Side-chain substitutions in a minibinder against Ruegeria FliJ

The target was the flagellar FliJ protein from Ruegeria: MTRAKLRDLAAVTAASFEREFQKLKPILEAESRIQAQISALNAQVAQTASDAAQTPGYQIAGADVLWHGWESRTRRDLNTELARVRSRKLAMMEDLRRAFGRKQAVESLQRDQETALRIARARKLINQ

The starting binder was: MSVKIDTSKIETDEDIADVLIALLKAGDDDANEAIYMLLDVLMDDDLDDDEKIERAKEIIEEFQ

The predicted pose of the binder on its target:
């Protein structure tokens, strides 16, 4: 195989790896965003509990039931979305690992060709 | 695989490399296993050139 053809193959595998890497970025951003929303919900739950402890009779006419229903639904929805994003993240990390493996394989072929050329040149110099 | 390959045209290891370049440019996830198997063929020092070509044709036909 020519050096030029192997260089073309290496360029294409490197480009493929970069494309897979760029796909992962928005998935990581989505995971971080959902985690921040869950943290904000946790803080709101803590604040509501603190307010209730400081205000005797806070449980007025079903308002606490509506609050807990909203919190429960919101938490469930966020956890469902987090699980979906994490599943996609694992699949994309697998794709990225495979793309890296291809890149490494071609780089190994390039190193083997350079080693063979170096040995052949050294043999020619010795036989002179 | 979305790339259609005529295996009768595969005569050298450079033809195998051309198939790999085409599969990688197409970006078809279904071709990923074929890509790894073809790279393994090119890296296999125990195969002579004719054996590499025969093995590559088998791989491509299996995935088409």
């Amino acid at each position: 195989m020519t050096r030029a053809k192997l260089r073309d193959l290496a360029a294409v595998t490197a480009a493929s790896f970069e494309r897979e890497f760029q796909k992962l970025k928005p998935i990581l951003e989505a995971e971080s965003r959902i985690q921040a929303q869950i943290s904000a919900l946790n803080a709101q739950v803590a604040q509501t509990a603190s307010d209730a402890a400081q205000t005797p009779g806070y449980q007025i006419a079903g308002a606490d039931v509506l609050w807990h229903g909203w919190e429960s639904r919101t938490r469930r929805d966020l956890n469902t979305e987090l699980a979906r994003v994490r599943s996609r993240k694992l699949a994309m990390m697998e794709d990225l690992r495979r793309a890296f493996g291809r890149k490494q394989a071609v780089e190994s072929l390039q190193r083997d060709q350079e080693t063979a050329l170096r040995i052949a040149r050294a043999r020619k110099l010795i036989n002179q | 695989m979305s790339v259609k390959i005529d295996t009768s045209k595969i005569e050298t290891d450079e033809d195998i490399a051309d198939v790999l370049i085409a599969l990688l440019k197409a970006g078809d996830d279904d071709a990923n296993e074929a890509i790894y198997m073809l790279l393994d063929v090119l890296m296999d020092d125990d195969l002579d050139d004719d054996e590499k070509i025969e093995r590559a044709k088998e791989i491509i036909e299996e995935f088409q």

All structures and effects here were computed rather than measured, with each outcome drawn from a comparison of predicted interfaces.

1. Glu14Ser changed a residue in the binder's first helix that lay against target Met1 and Thr2 and hydrogen-bonded to Thr2's backbone and side chain. It was expected to reduce affinity. No reliable binding pose emerged; serine may have been too small to combine packing with hydrogen bonding here.

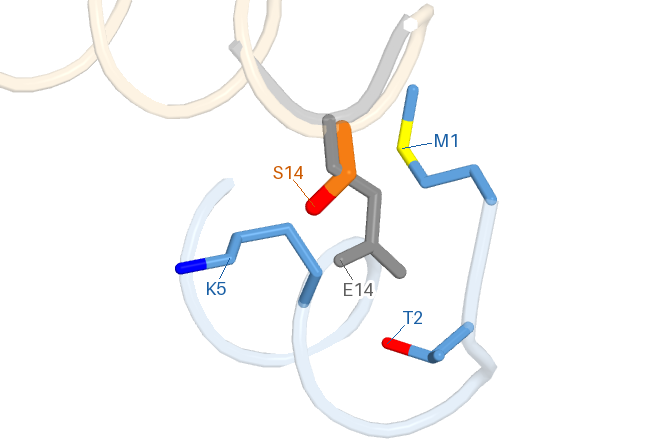
Glu14Ser laid onto the earlier pose, with the old side chain gray, the new one orange, and target Met1, Thr2 and Lys5 blue. Only one of the repeated predictions is pictured each time, with dashes for its possible hydrogen bonds; only those that persist from model to model count as bonds in the text.

2. In the binder's second helix, Met43Lys replaced a methionine resting on target Ala105 and Leu109. This design was expected to enhance affinity greatly and became the parent sequence. Lysine touched the same residues, so the contacts did not explain the gain. Possibly its hydrocarbon stem preserved the packing while its charged tip better suited the solvent.

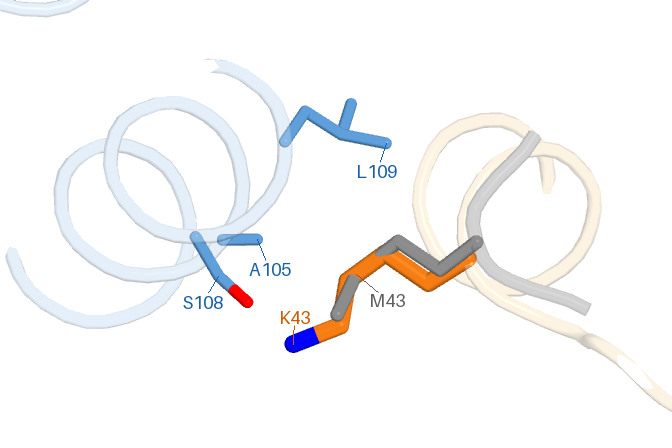
Met43Lys beside target Ala105, Ser108 and Leu109.

3. Leu42Lys altered the neighboring binder residue, which contacted target Met1 and Leu109. A large reduction in affinity was expected, and the binder could not be placed with confidence. Leucine probably bridged these hydrophobic side chains at a spot that accommodated a charge poorly.

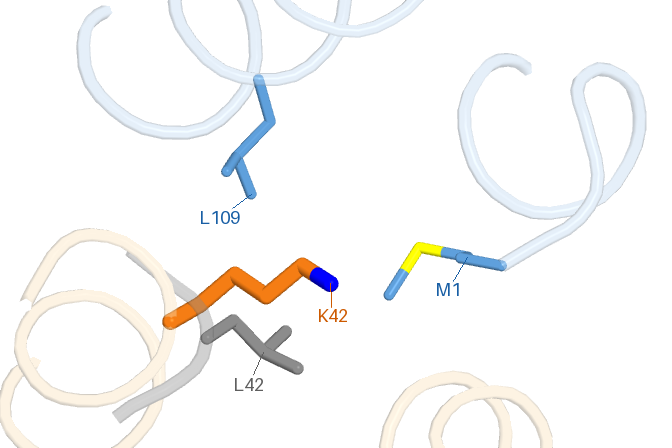
Leu42Lys with target Met1 and Leu109.

4. Glu14Asp shortened the acidic side chain that touched target Met1 and hydrogen-bonded to Thr2. The substitution was expected to enhance affinity and was carried forward. Aspartate kept those interactions and added packing against target Lys5, while binder Ile21 picked up target Val12. The shorter side chain may have seated the first helix more snugly in this background.

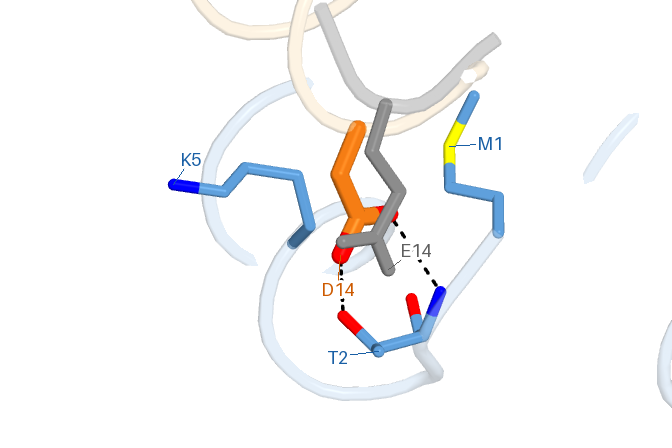
Glu14Asp near target Met1, Thr2 and Lys5.

5. Asp18Trp put a large aromatic group where the first helix had packed against target Lys5 and formed a salt bridge with it. Expected affinity fell sharply. Tryptophan found no stable partner, and binder Asp14, Lys25 and Lys43 lost their packing with target Met1, Val12 and Ala105, respectively. Removing the charge pair while adding bulk likely loosened the wider interface.

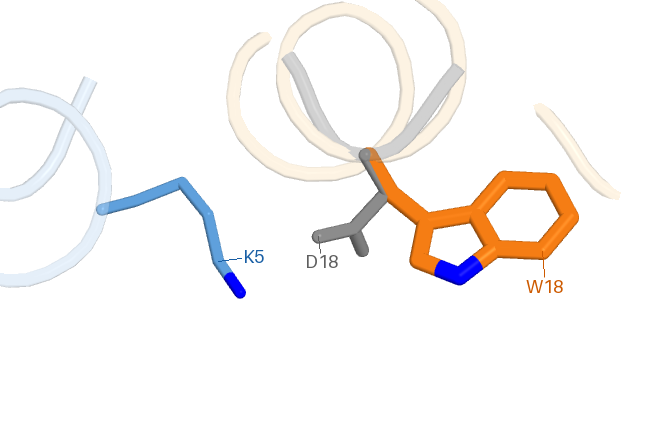
Asp18Trp and target Lys5.

6. Binder Ile21 sat against Asp8, Leu9 and Val12 on a target helix, and Ile21Gln made it polar. This was expected to reduce affinity substantially. Glutamine retained only Leu9. Contacts appeared elsewhere, including binder Leu39 with target Ala105, but others disappeared, including binder Asp14's hydrogen bond to the target Thr2 side chain. An amide was probably a poor match for this largely nonpolar patch.

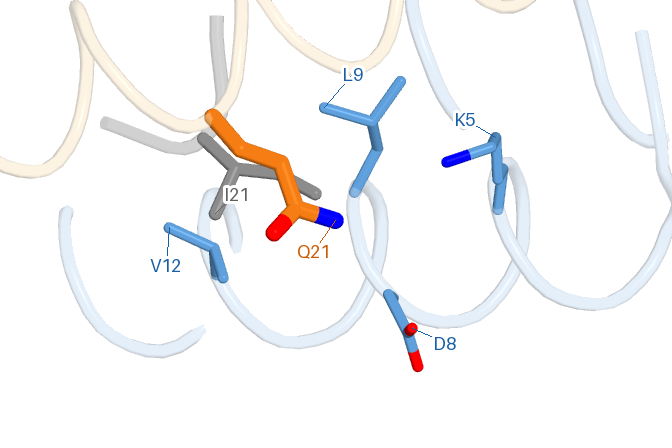
Ile21Gln among target Lys5, Asp8, Leu9 and Val12.

7. Leu24Asn replaced a first-helix leucine that touched target Val12, Thr13 and Arg102 and whose backbone hydrogen-bonded to target Arg19. The expected result was much lower affinity. The binder shifted, with asparagine meeting target Phe17 and hydrogen-bonding to Lys103, while binder Ala17 and Ile21 lost some of their packing. Leucine's hydrophobic shape seemed to help hold the original pose.

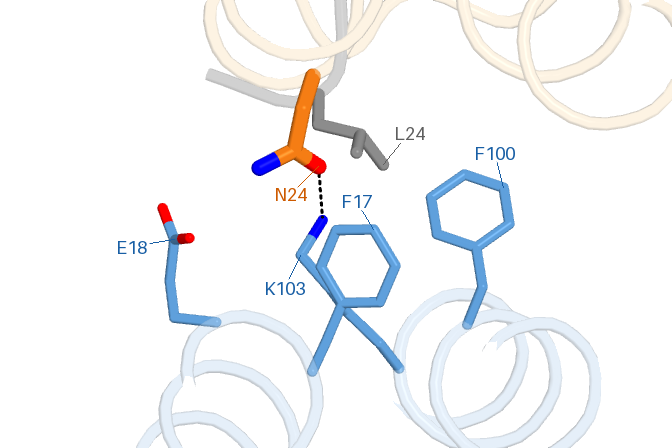
Leu24Asn with the old binder laid onto the new pose, showing target Phe17, Glu18, Phe100 and Lys103.

8. Leu20Phe enlarged the first-helix side chain that leaned on target Leu9. It was expected to reduce affinity greatly, and the prediction gave no dependable pose. Both residues are hydrophobic, so the likelier problem was a lack of room for the rigid ring.

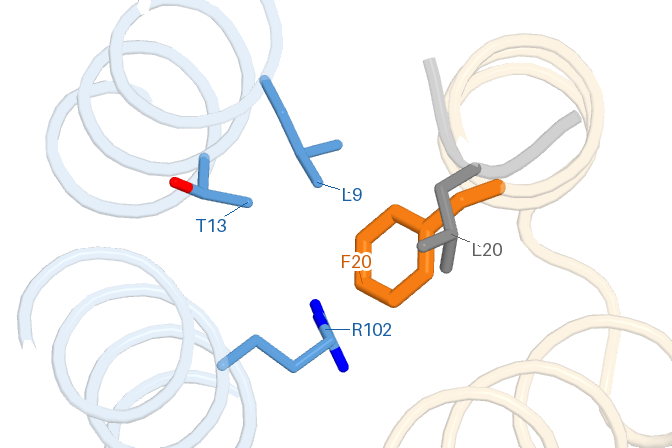
Leu20Phe near target Leu9, Thr13 and Arg102.

9. With Asp14Leu, a nonpolar side chain replaced the aspartate that contacted target Met1, Thr2 and Lys5 and hydrogen-bonded to Thr2. A steep drop in affinity was expected. No trustworthy pose was available to inspect, but leucine's side chain cannot form hydrogen bonds and may have left the target backbone at Thr2 without a partner.

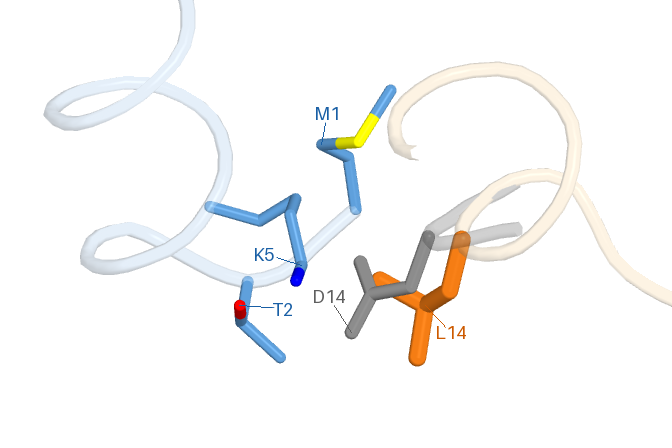
Asp14Leu beside target Met1, Thr2 and Lys5.

10. Leu24Trp introduced the largest side chain in place of the leucine lying among target Val12, Thr13 and Arg102. This design was expected to reduce affinity severely, and its placement on the target was uncertain. Together with the asparagine result, it suggested that the site needed both hydrophobicity and moderate size.

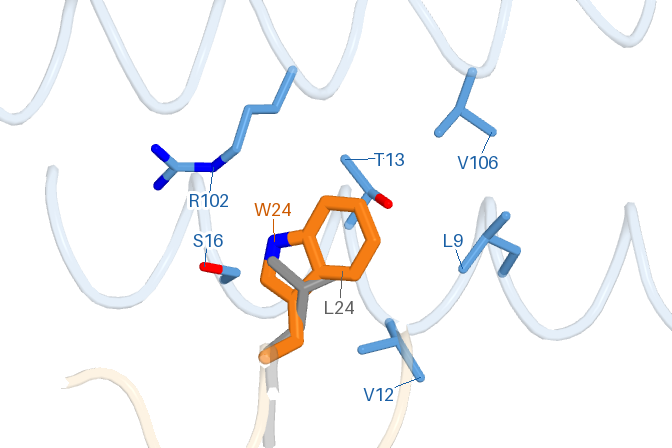
Leu24Trp with target Leu9, Val12, Thr13, Ser16, Arg102 and Val106.

11. Tyr36Asp removed a second-helix tyrosine that rested against target Arg98 and Arg102 and hydrogen-bonded to Arg98's backbone. Enhanced affinity was expected, and this design became the parent sequence. Aspartate formed a salt bridge with Arg102, while binder Asn32 gained packing against Arg98 and a hydrogen bond from its own backbone to Arg102. A compact polar residue may have let the helix engage these arginines more closely.

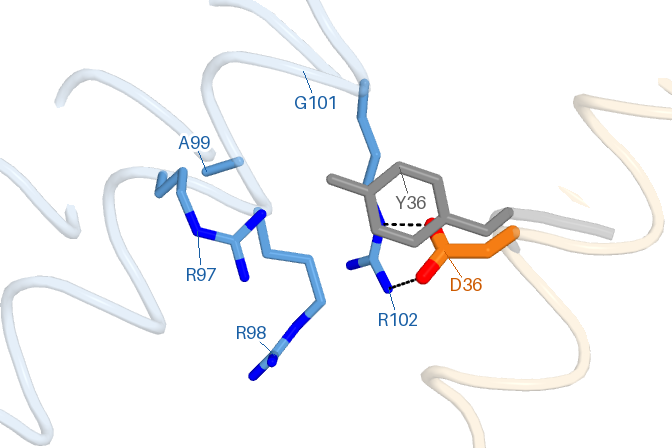
Tyr36Asp alongside target Arg97, Arg98, Ala99, Gly101 and Arg102.

12. Lys43Arg exchanged one positive side chain for another over target Ala105 and Leu109. Expected affinity was essentially unchanged, so lysine stayed. Arginine made the same contacts, consistent with either long, charge-tipped residue suiting the position.

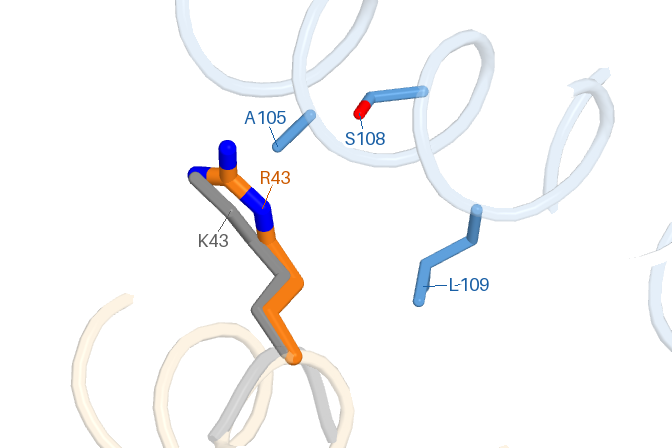
Lys43Arg beside target Ala105, Ser108 and Leu109.

13. Asp14Glu restored the starting residue where aspartate touched target Met1, Thr2 and Lys5. No appreciable change in affinity was expected, and aspartate was retained. Glutamate now reproduced the packing, including Lys5, along with the hydrogen bonds to Thr2. Aspartate's earlier advantage may therefore have depended on the rest of the binder.

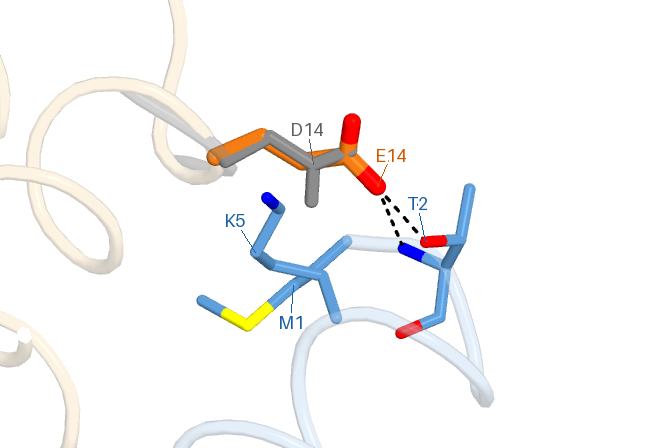
Asp14Glu with target Met1, Thr2 and Lys5.

14. In the first helix, Lys25Arg replaced a lysine lying against target Val12. The substitution was expected to leave affinity about the same and was not kept. Arginine also reached Val12, probably because either side chain offered enough hydrocarbon surface.

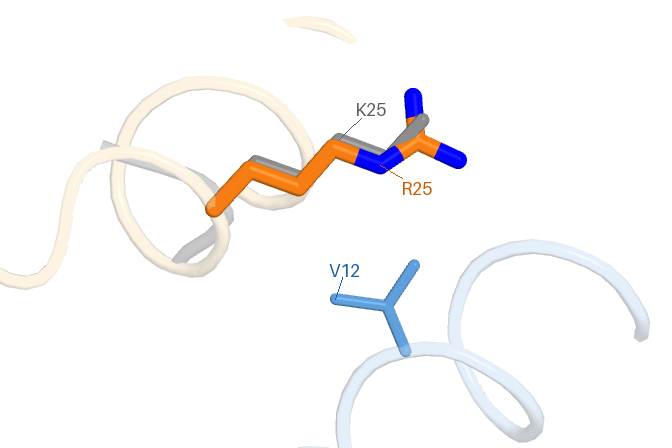
Lys25Arg and target Val12.

15. Ile35Val trimmed a second-helix residue that contacted target Arg102. Predicted affinity held steady, and the parent sequence kept isoleucine. Valine still met Arg102, suggesting that the extra carbon contributed little.

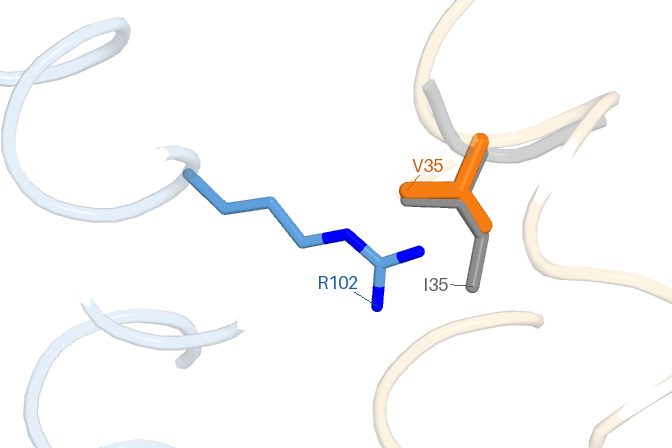
Ile35Val next to target Arg102.

16. Leu20Pro placed proline in the first helix, where leucine touched target Leu9. Affinity was expected to remain similar, and leucine stayed. Proline preserved the contact; binder Leu39 also reached Leu9, while binder Ile21 lost target Val12. The small nonpolar ring may have fitted where phenylalanine could not. Proline usually destabilizes helices, however, and a comparison of interfaces could miss that cost.

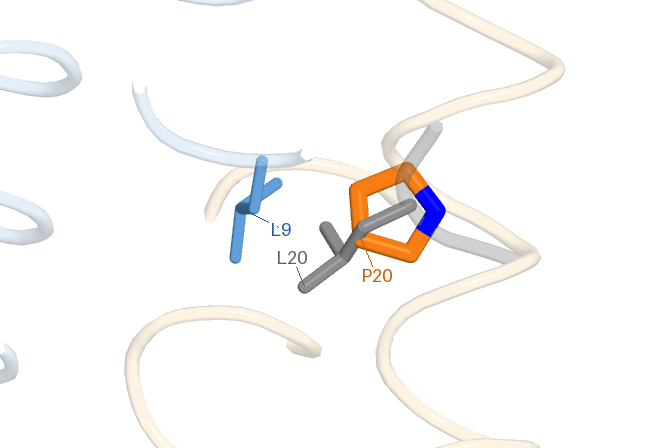
Leu20Pro against target Leu9.

17. Asp36Asn neutralized the binder residue that formed a salt bridge with target Arg102. It was expected neither to enhance nor to reduce affinity noticeably, so aspartate remained. Asparagine hydrogen-bonded to the same arginine. The earlier gain over tyrosine thus probably owed more to small size and polarity than to negative charge.

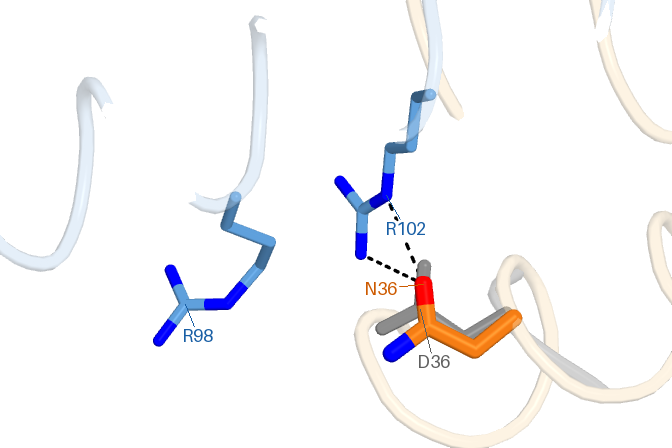
Asp36Asn near target Arg98 and Arg102.

18. Asp13Val swapped an acid for a branched hydrophobic residue at a first-helix position touching target Met1. The expected effect on affinity was negligible, and the substitution was not adopted. Valine also lay against Met1, so this contact appeared fairly indifferent to charge.

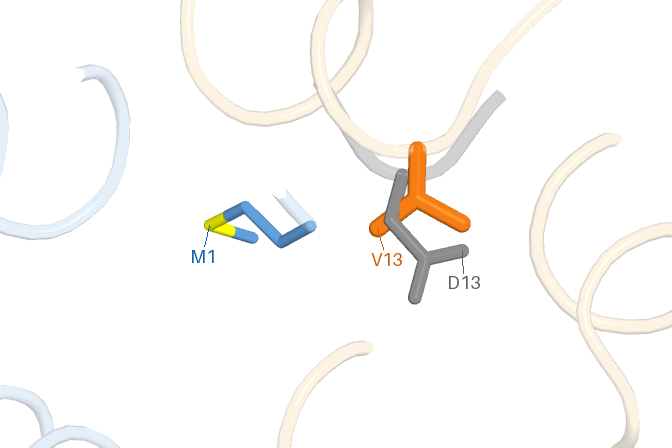
Asp13Val beside target Met1.

19. Asp14Thr put a branched, hydroxyl-bearing residue in place of the aspartate contacting target Met1, Thr2 and Lys5. Expected affinity was comparable, leaving the parent sequence as it was. Threonine kept only the hydrogen bond to Thr2's backbone and the packing against Lys5. These apparently sufficed without a charge, and threonine's methyl group may have supplied bulk that serine lacked.

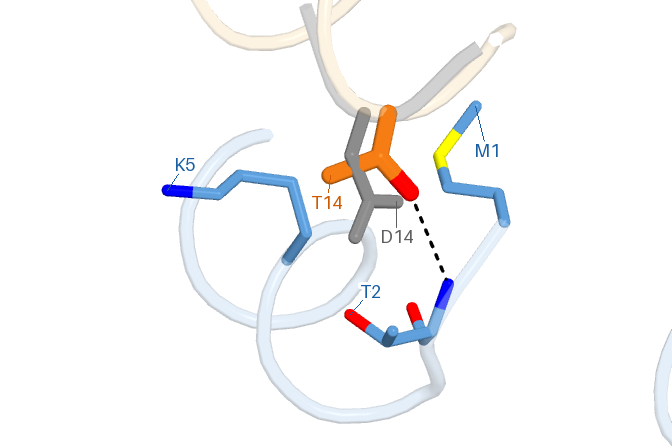
Asp14Thr with target Met1, Thr2 and Lys5.

The best design overall carried Glu14Asp/Tyr36Asp/Met43Lys. Its interface was confidently predicted, and the combination was expected to enhance affinity greatly over the starting binder.

Its sequence was: MSVKIDTSKIETDDDIADVLIALLKAGDDDANEAIDMLLDVLKDDDLDDDEKIERAKEIIEEFQ

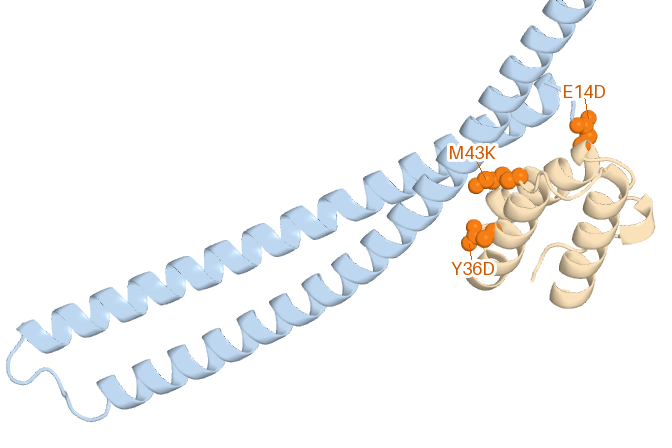
The final complex, with the target pale blue, the binder pale orange and the Glu14Asp/Tyr36Asp/Met43Lys side chains as orange spheres.

Against this target, the predictions favored an aliphatic center: binder Leu20, Ile21 and Leu24 covering target Leu9 and Val12, with binder Leu42 against target Met1. Near the target's N-terminus, they favored aspartate, glutamate or threonine at binder position 14 to hydrogen-bond with the backbone of target Thr2, and binder Asp18 to pair with target Lys5. On the binder's second helix, they preferred aspartate or asparagine at position 36, facing target Arg102, and lysine or arginine at position 43, over target Ala105 and Leu109. Replacing methionine at 43 gave the largest predicted gain, while binder positions 13, 25 and 35 tolerated the substitution tried at each.

The predictions argued against aromatic bulk at binder positions 18, 20 and 24, polar amides at 21 and 24, lysine at 42, and serine or leucine at 14.